The binder covers a largely hydrophobic surface on its target, an ATPase: an exposed strand rich in tyrosine and leucine, a loop with two neighbouring aromatic rings, and a small patch of mixed polarity.

Target sequence: MATTTKNRFYDYVQENLNKYVEVHSYFSSCPLYGEIIEADSLSITLCSRYIDESNPTLNETYTLYLPLSSIISIRTL

Starting minibinder, 82 residues: SIPNLLLVDKKGKPYPVLLILREKDKDNYILSWQVLIEKDGKKEVVEGSVTVKKSEARKKIIESMKEFEKENPDFKLKIIPN

Predicted complex (target, then binder):
């Protein structure tokens, strides 16, 4: 097994596990928001919530398995 | 856990896959995948979606992407463990 170059966001993500982040990615023109609940060398798992205060039955949680290589920028909130 | 997935074109260029998992009800997820491809200098998102039993999510996402692979012979699905 040879040492490979890690993604430029790998260390940042590992340092900020369980924190809520804003992510800009190539997959959407809009930012993605969520808590980093897991990460590996290739991807992060973001847990995102949609809250509808006018109708809480519409609240939902969704999980994104987002490739690190698709990230343009990421910051903690 | 859900594996890391790639589509690889005939030139060997990898296209990472975004997976989105949304709870539909107690027993089911709506599972979506997206791939960002480059076509004529423009980036476009190709996607698929299936409703799956929670216990079968890994199996069903792989099956859905293999159907995409069959319809799009320029791409091959690669599954990376861990």
């Amino acid at each position: 097994m040879a040492t490979t170059t890690k993604n430029r966001f790998y260390d940042y993500v590992q340092e900020n596990l369980n924190k809520y982040v804003e992510v800009h990615s190539y997959f959407s023109s809009c930012p993605l928001y969520g808590e980093i609940i897991e990460a590996d060398s290739l991807s992060i798992t973001l847990c995102s919530r949609y809250i509808d205060e006018s109708n809480p039955t519409l609240n939902e949680t969704y999980t994104l398995y987002l490739p690190l290589s698709s990230i343009i920028s990421i910051r903690t909130l | 856990s859900i594996p890391n997935l790639l589509l690889v074109d005939k030139k060997g260029k990898p296209y990472p896959v975004l997976l989105i998992l949304r709870e539909k009800d107690k027993d089911n997820y709506i599972l979506s995948w997206q791939v960002l491809i480059e076509k004529d200098g423009k980036k476009e998102v190709v996607e698929g979606s299936v409703t799956v039993k929670k216990s079968e999510a890994r199996k069903k996402i792989i099956e859905s992407m293999k159907e995409f692979e069959k319809e799009n012979p320029d791409f091959k699905l690669k599954i990376i463990p861990n």

The binder's third strand pairs with the target strand through backbone hydrogen bonds, binder Leu19 to target Tyr65 and binder Leu21 to target Thr63. Binder Leu18, Gln34 and Leu36 meet the target's aromatic loop at Tyr26 and Phe27, while binder Asn4 hydrogen-bonds to target Asp40 and Ser43. All structures and outcomes here are computed, and none has been confirmed by experiment. Each mutant is made from and compared with the reference, meaning the best design up to that point.

## Mutant 1: I2L+L21K

The model gives I2L+L21K greatly improved binding to the target. In a binder loop, Leu2 rests against target Tyr65 as isoleucine did. On the pairing strand, Lys21 keeps the backbone bond to target Thr63 and the packing against Thr63 and Tyr65, and adds a hydrogen bond to Tyr65. Binder Ile20 also settles against target Leu64.

Lysine plausibly suits the site because its carbon chain can pack while its tip makes a polar contact, although neither swap is tested alone. Both are carried forward.

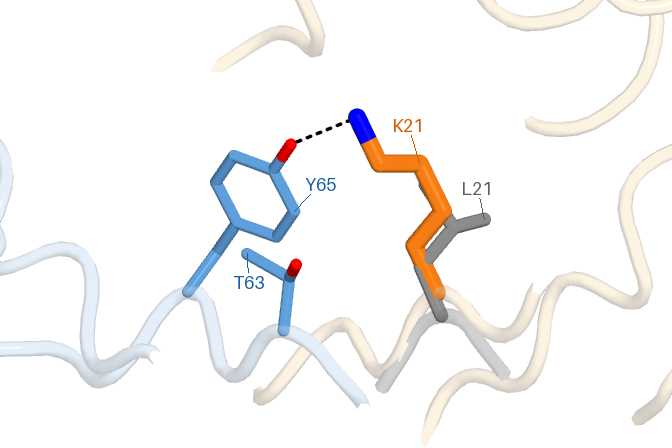
L21K beside target Thr63 and Tyr65, with the old side chain in gray, the new one in orange and target residues in blue. Here and below, any dashes link polar atoms that lie close in one sampled model; the text goes by what most predictions agree on, which may be fewer bonds.

## Mutant 2: K21P

With K21P, predicted binding drops sharply. Binder Lys21 bonds to target Thr63 and Tyr65, whereas the proline mutant cannot be placed reliably on the target. Proline lacks a backbone amide hydrogen and fits strands poorly, so it probably disrupts the pairing. Lys21 stays.

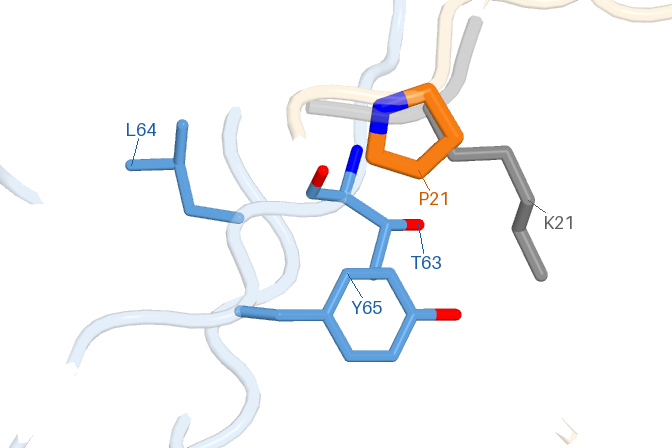
K21P laid onto the reference pose, with target Thr63, Leu64 and Tyr65.

## Mutant 3: L18A+L36I

L18A+L36I is predicted to be highly detrimental to binding. In the reference, binder Leu18 sits among target Phe27, Leu64 and Leu66, and Leu36, on the binder's fourth strand, lies against target Tyr26 and Phe27. The mutant has no dependable bound structure. Alanine may leave a hydrophobic gap and isoleucine may fit the rings differently, but their effects cannot be separated. Neither is kept.

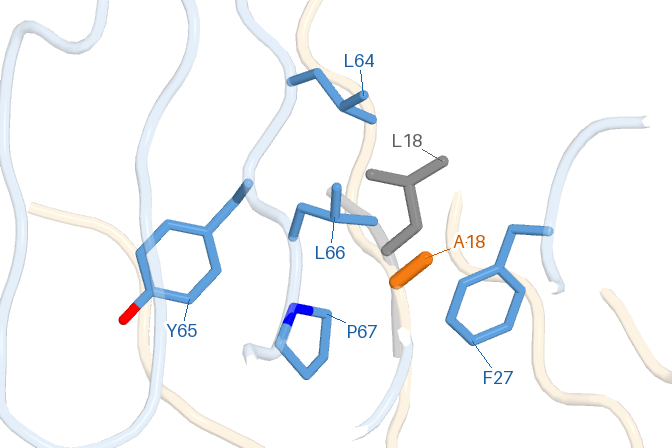
L18A with target Phe27 and Leu64 through Pro67.

## Mutant 4: L18W

The L18W mutant is expected to bind far more weakly. The model no longer settles on an arrangement for the complex, so no new contacts can be read. Tryptophan is hydrophobic, but its double ring is probably too large for the space leucine fills among target Phe27, Leu64 and Leu66. The reference keeps Leu18.

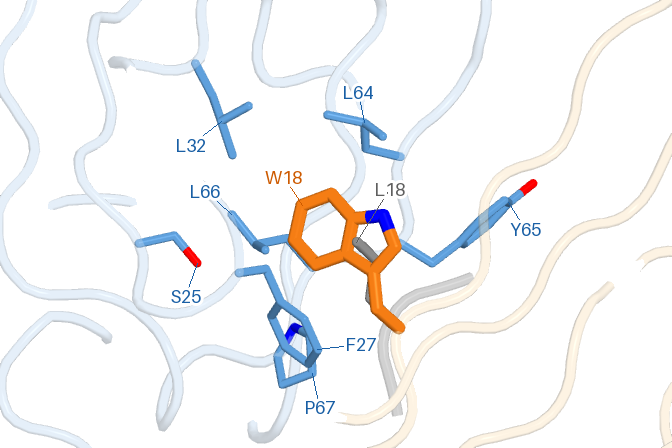
L18W overlaid on the reference pose, among target residues including Phe27, Leu32, Leu64 and Leu66.

## Mutant 5: L19Y

Under L19Y, the modelled interaction is strongly disfavoured. Binder Leu19 both pairs with the backbone of target Tyr65 and packs against that residue; with tyrosine, the binder's placement becomes uncertain. A second bulky ring may be hard to accommodate beside Tyr65. The swap is dropped.

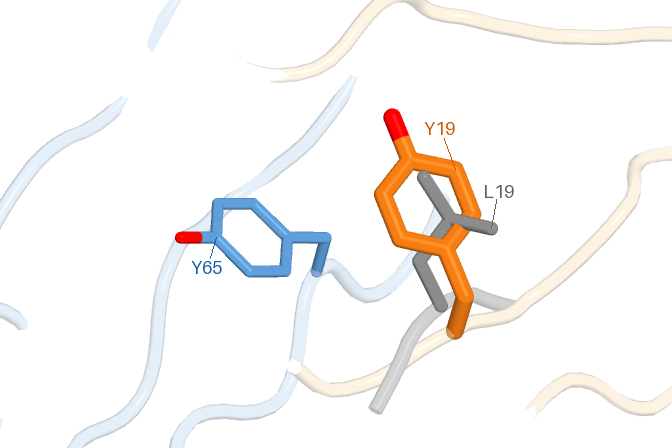
L19Y laid onto the reference pose beside target Tyr65.

## Mutant 6: V17L+V35L

For V17L+V35L, the model reports impaired binding. Binder position 17, in a loop, only grazes target Phe27, Tyr65 and Pro67 with either side chain, and position 35, on the fourth strand, likewise just brushes Phe27. The losses lie elsewhere: binder Ile20 leaves target Leu64, and binder Leu36 leaves target Tyr26. Extra bulk at one or both sites may shift neighbouring residues, and both valines stay.

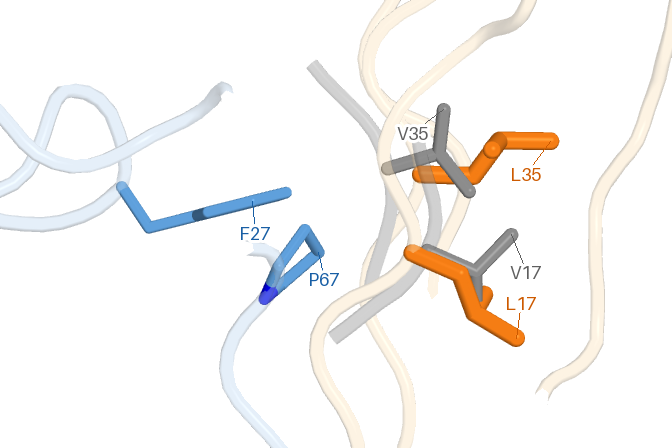
V17L+V35L with target Phe27 and Pro67.

## Mutant 7: I20Y+L36V

With I20Y+L36V, binding falls steeply, according to the model. The swaps replace binder Ile20, which meets target Leu64, and binder Leu36, which meets the aromatic loop, and no trustworthy complex results. Tyrosine could crowd the paired strands, or the shorter valine could fall short of the rings. The reference is unchanged.

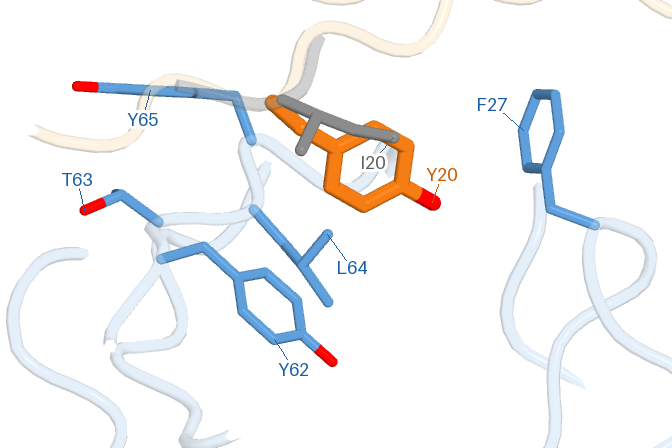
I20Y overlaid on the reference pose, with target Phe27 and Tyr62 through Tyr65.

## Mutant 8: I20S+Q34W

Applied to this binder, I20S+Q34W is predicted to be very damaging to binding. The reference sets Ile20 against target Leu64 and fourth-strand Gln34 against target Phe27, but the mutant's position is unresolved. Serine gives up hydrophobic surface and tryptophan demands more room, so either could be responsible. Both are set aside.

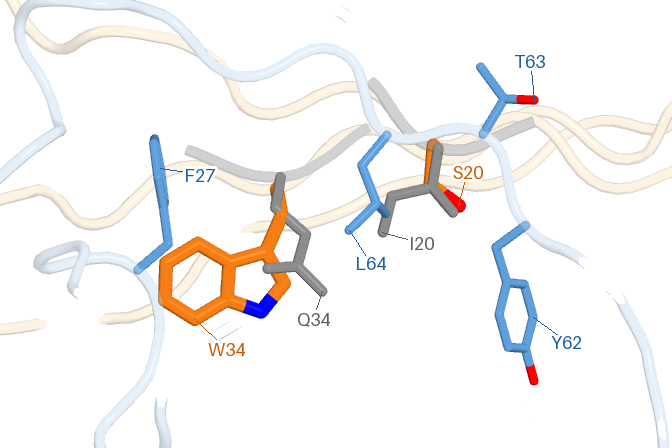
I20S+Q34W with target Phe27, Tyr62, Thr63 and Leu64.

## Mutant 9: L36R

The L36R mutant binds much more weakly in the prediction. Leucine lies against target Tyr26 and Phe27, while arginine leaves the model without a reliable docking. Arginine can stack on aromatic rings, but here its length and charge seem to be a poor match. Leu36 is retained.

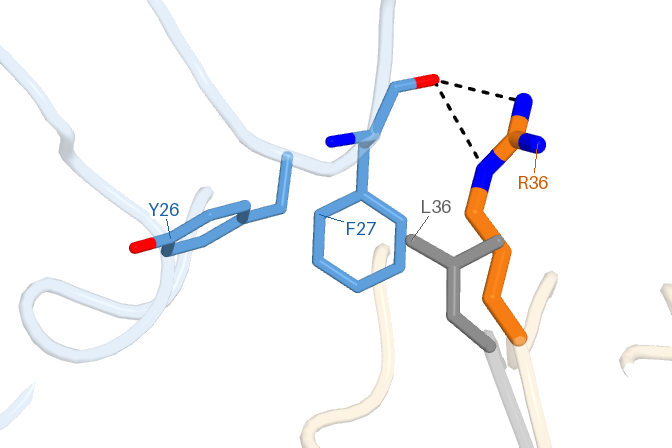
L36R beside target Tyr26 and Phe27.

## Mutant 10: V45K

Under V45K, interaction with the target is predicted to be favoured. Val45, on the binder's fifth strand, has no lasting contact with the target, and the longer lysine just reaches target Phe27. That reach may help, although so light a touch is an incomplete explanation. V45K joins the reference.

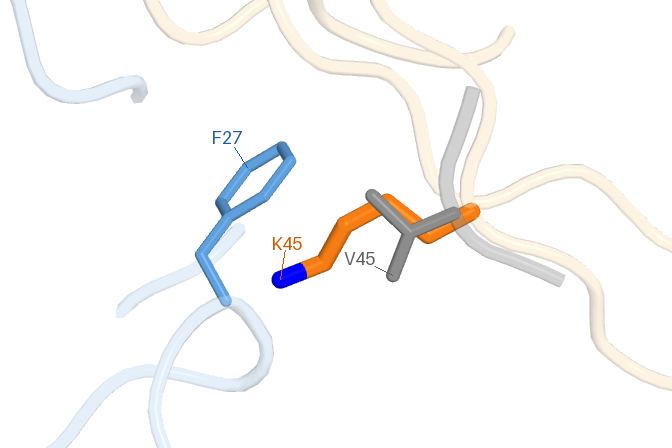
V45K with target Phe27.

## Mutant 11: V52A

The model shows essentially unaltered binding for V52A. This position is also on the binder's fifth strand, and neither valine nor alanine makes steady contact with the target, which is consistent with the result. The swap is not carried forward.

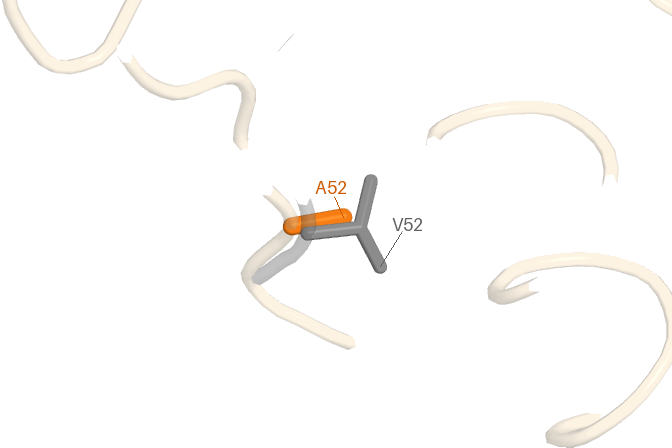
V52A, with no target residue close enough to be drawn.

## Mutant 12: P14E

With P14E, computed binding rises. Neither proline nor glutamate at this site on the binder's second strand holds a contact with the target, so contacts do not explain the gain. One possibility is that removing proline lets the strand adopt a more regular shape. P14E enters the reference.

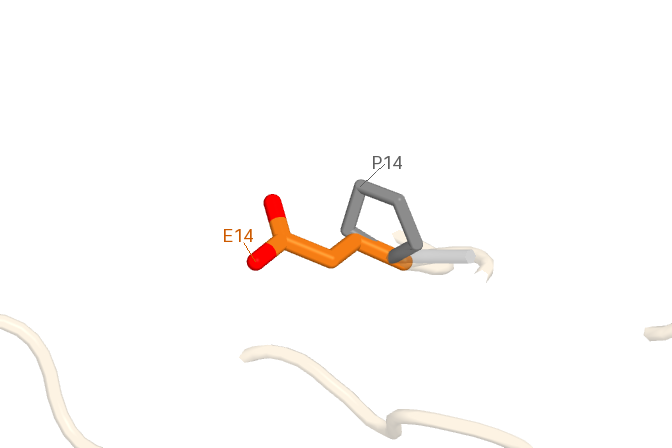
P14E, with no target residue near enough to show.

## Mutant 13: L2F+L19Y

L2F+L19Y is predicted to be detrimental to binding. Binder Phe2 and Tyr19 both lean on target Tyr65 as the leucines did, and the backbone bond at position 19 survives. Binder Lys45 gains a hydrogen bond to the backbone of target Phe27, but binder Ile20 and Lys21 lose their packing against target Leu64 and Tyr65, respectively. Added bulk around Tyr65 may displace the pairing strand. Neither swap is kept.

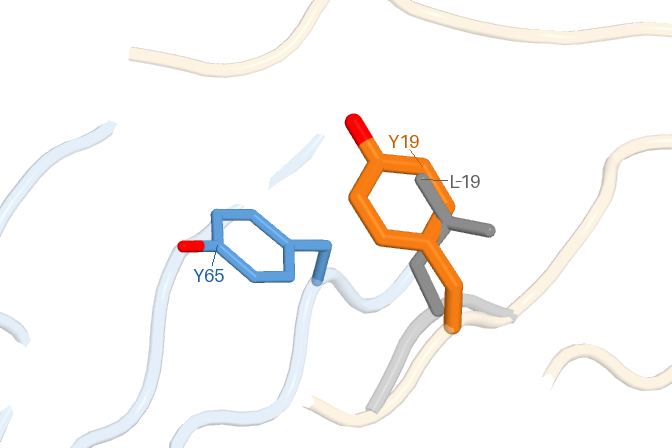
The L19Y swap of this pair, beside target Tyr65.

## Mutant 14: L36N

The L36N mutant is expected to bind about as well as the reference. Asparagine keeps the contact with target Phe27 and trades leucine's packing against target Tyr26 for a hydrogen bond to its backbone. Set beside L36R, this suggests that the site accepts a polar residue if it is compact and neutral. The reference keeps leucine.

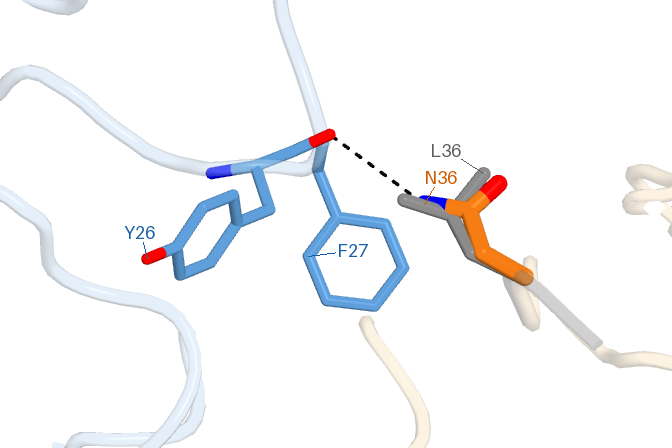
L36N beside target Tyr26 and Phe27.

## Mutant 15: V17D+K21R

Under V17D+K21R, the computed interaction is heavily disfavoured. Binder Val17 skirts target Phe27, Tyr65 and Pro67, and Lys21 bonds to the target strand, but the mutant yields no credible bound arrangement. Aspartate puts a charge near hydrophobic surface, while arginine keeps lysine's charge with a broader tip. Either could be at fault, and both are dropped.

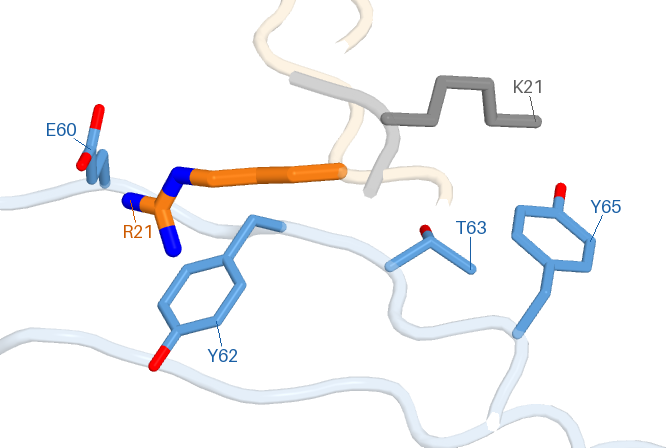
K21R laid onto the reference pose, with target Glu60, Tyr62, Thr63 and Tyr65.

## Mutant 16: K21H

Model output for K21H shows impaired binding. Histidine reproduces lysine's hydrogen bonds and packing with target Thr63 and Tyr65, and binder Leu18 gains contact with target Leu64 relative to the current reference. The contacts therefore do not account for the decline, though lysine's charge or flexibility may matter. Lys21 stays.

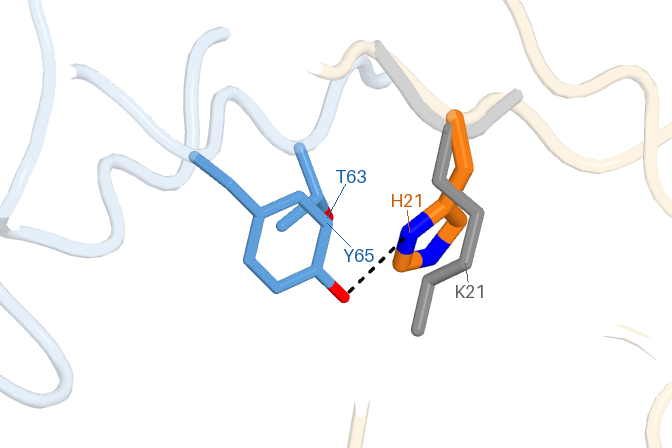
K21H with target Thr63 and Tyr65.

## Mutant 17: L19V

With L19V, predicted binding holds steady. Valine preserves both the backbone bond and the packing with target Tyr65. A smaller aliphatic residue that favours strands appears sufficient here, but it does not replace Leu19 in the reference.

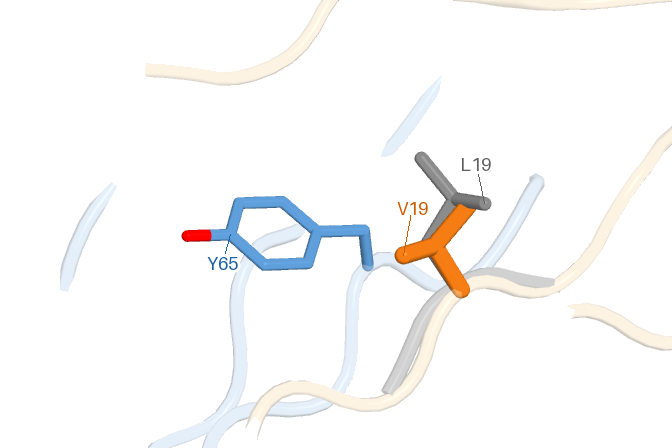
L19V beside target Tyr65.

## Mutant 18: L19I

L19I is predicted to be neutral for binding. Isoleucine pairs with and rests against target Tyr65 just as leucine does, suggesting that the branching of the side chain matters little. The reference is unchanged.

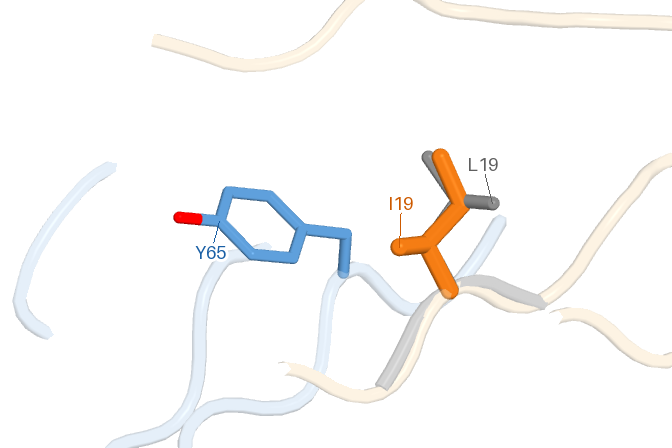
L19I beside target Tyr65.

## Mutant 19: L19Y

On the reference that now includes V45K and P14E, the L19Y mutant is modelled to bind far more weakly. This time it keeps leucine's backbone bond and packing with target Tyr65, so the contacts leave the loss unexplained, although ring bulk remains a plausible cause. The penalty is smaller in L2F+L19Y on the same reference, hinting that binder Phe2 partly compensates. Leu19 stays.

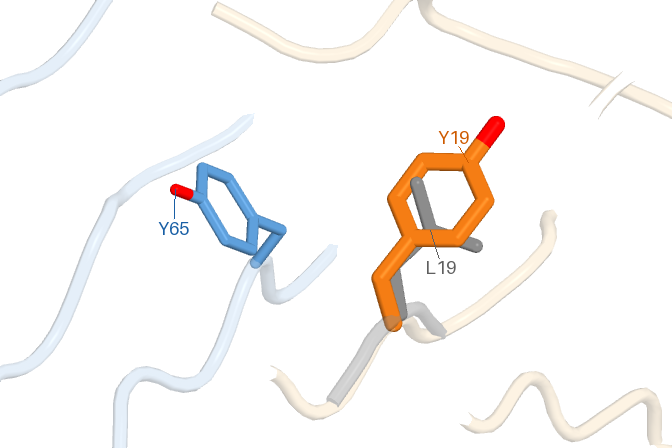
L19Y beside target Tyr65.

## The best design

The highest-ranked design carries I2L+P14E+L21K+V45K. It is predicted to bind far better than the start, and its interface is modelled with confidence.

Final sequence: SLPNLLLVDKKGKEYPVLLIKREKDKDNYILSWQVLIEKDGKKEKVEGSVTVKKSEARKKIIESMKEFEKENPDFKLKIIPN

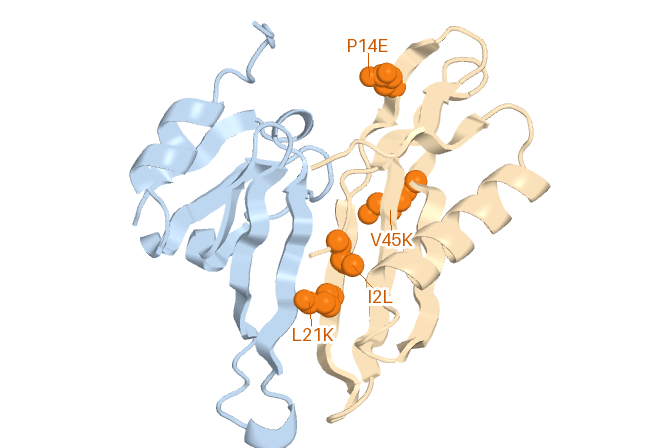
The whole final complex, with the target in pale blue, the binder in pale orange and side chains that differ from the start as orange spheres.

## What this target wants

The predictions favour a binder strand paired with target Thr63 and Tyr65 through the backbone of positions 21 and 19. Along that strand, they favour leucine at 18 against target Phe27 and Leu66, and leucine, valine or isoleucine at 19. Lysine is preferred at 21, where it both packs against and hydrogen-bonds to target Tyr65. Binder Ile20 covers target Leu64, a contact missing from two lower-ranked mutants, although this position is never changed alone.

At the target's Tyr26 and Phe27, binder position 36 does well with a medium-sized neutral side chain, either leucine or asparagine. At the periphery, the model prefers binder Lys45 and Glu14 for less certain reasons. The remaining contacts are not tested individually against a reference: binder Leu2 with target Tyr65, Pro16 with target Pro67, Gln34 with target Phe27, Asn4 with target Asp40, Leu42 and Ser43, and Ile80 with target Leu42. Binder Arg22 also rests on target Tyr62 and forms a salt bridge with target Glu60.

The predictions argue against tryptophan at binder position 18, tyrosine at 19, proline or histidine at 21, and arginine at 36. Shrinking Leu18 or changing Val17, Ile20, Gln34 or Val35 also calls for caution, though that evidence comes only from paired swaps.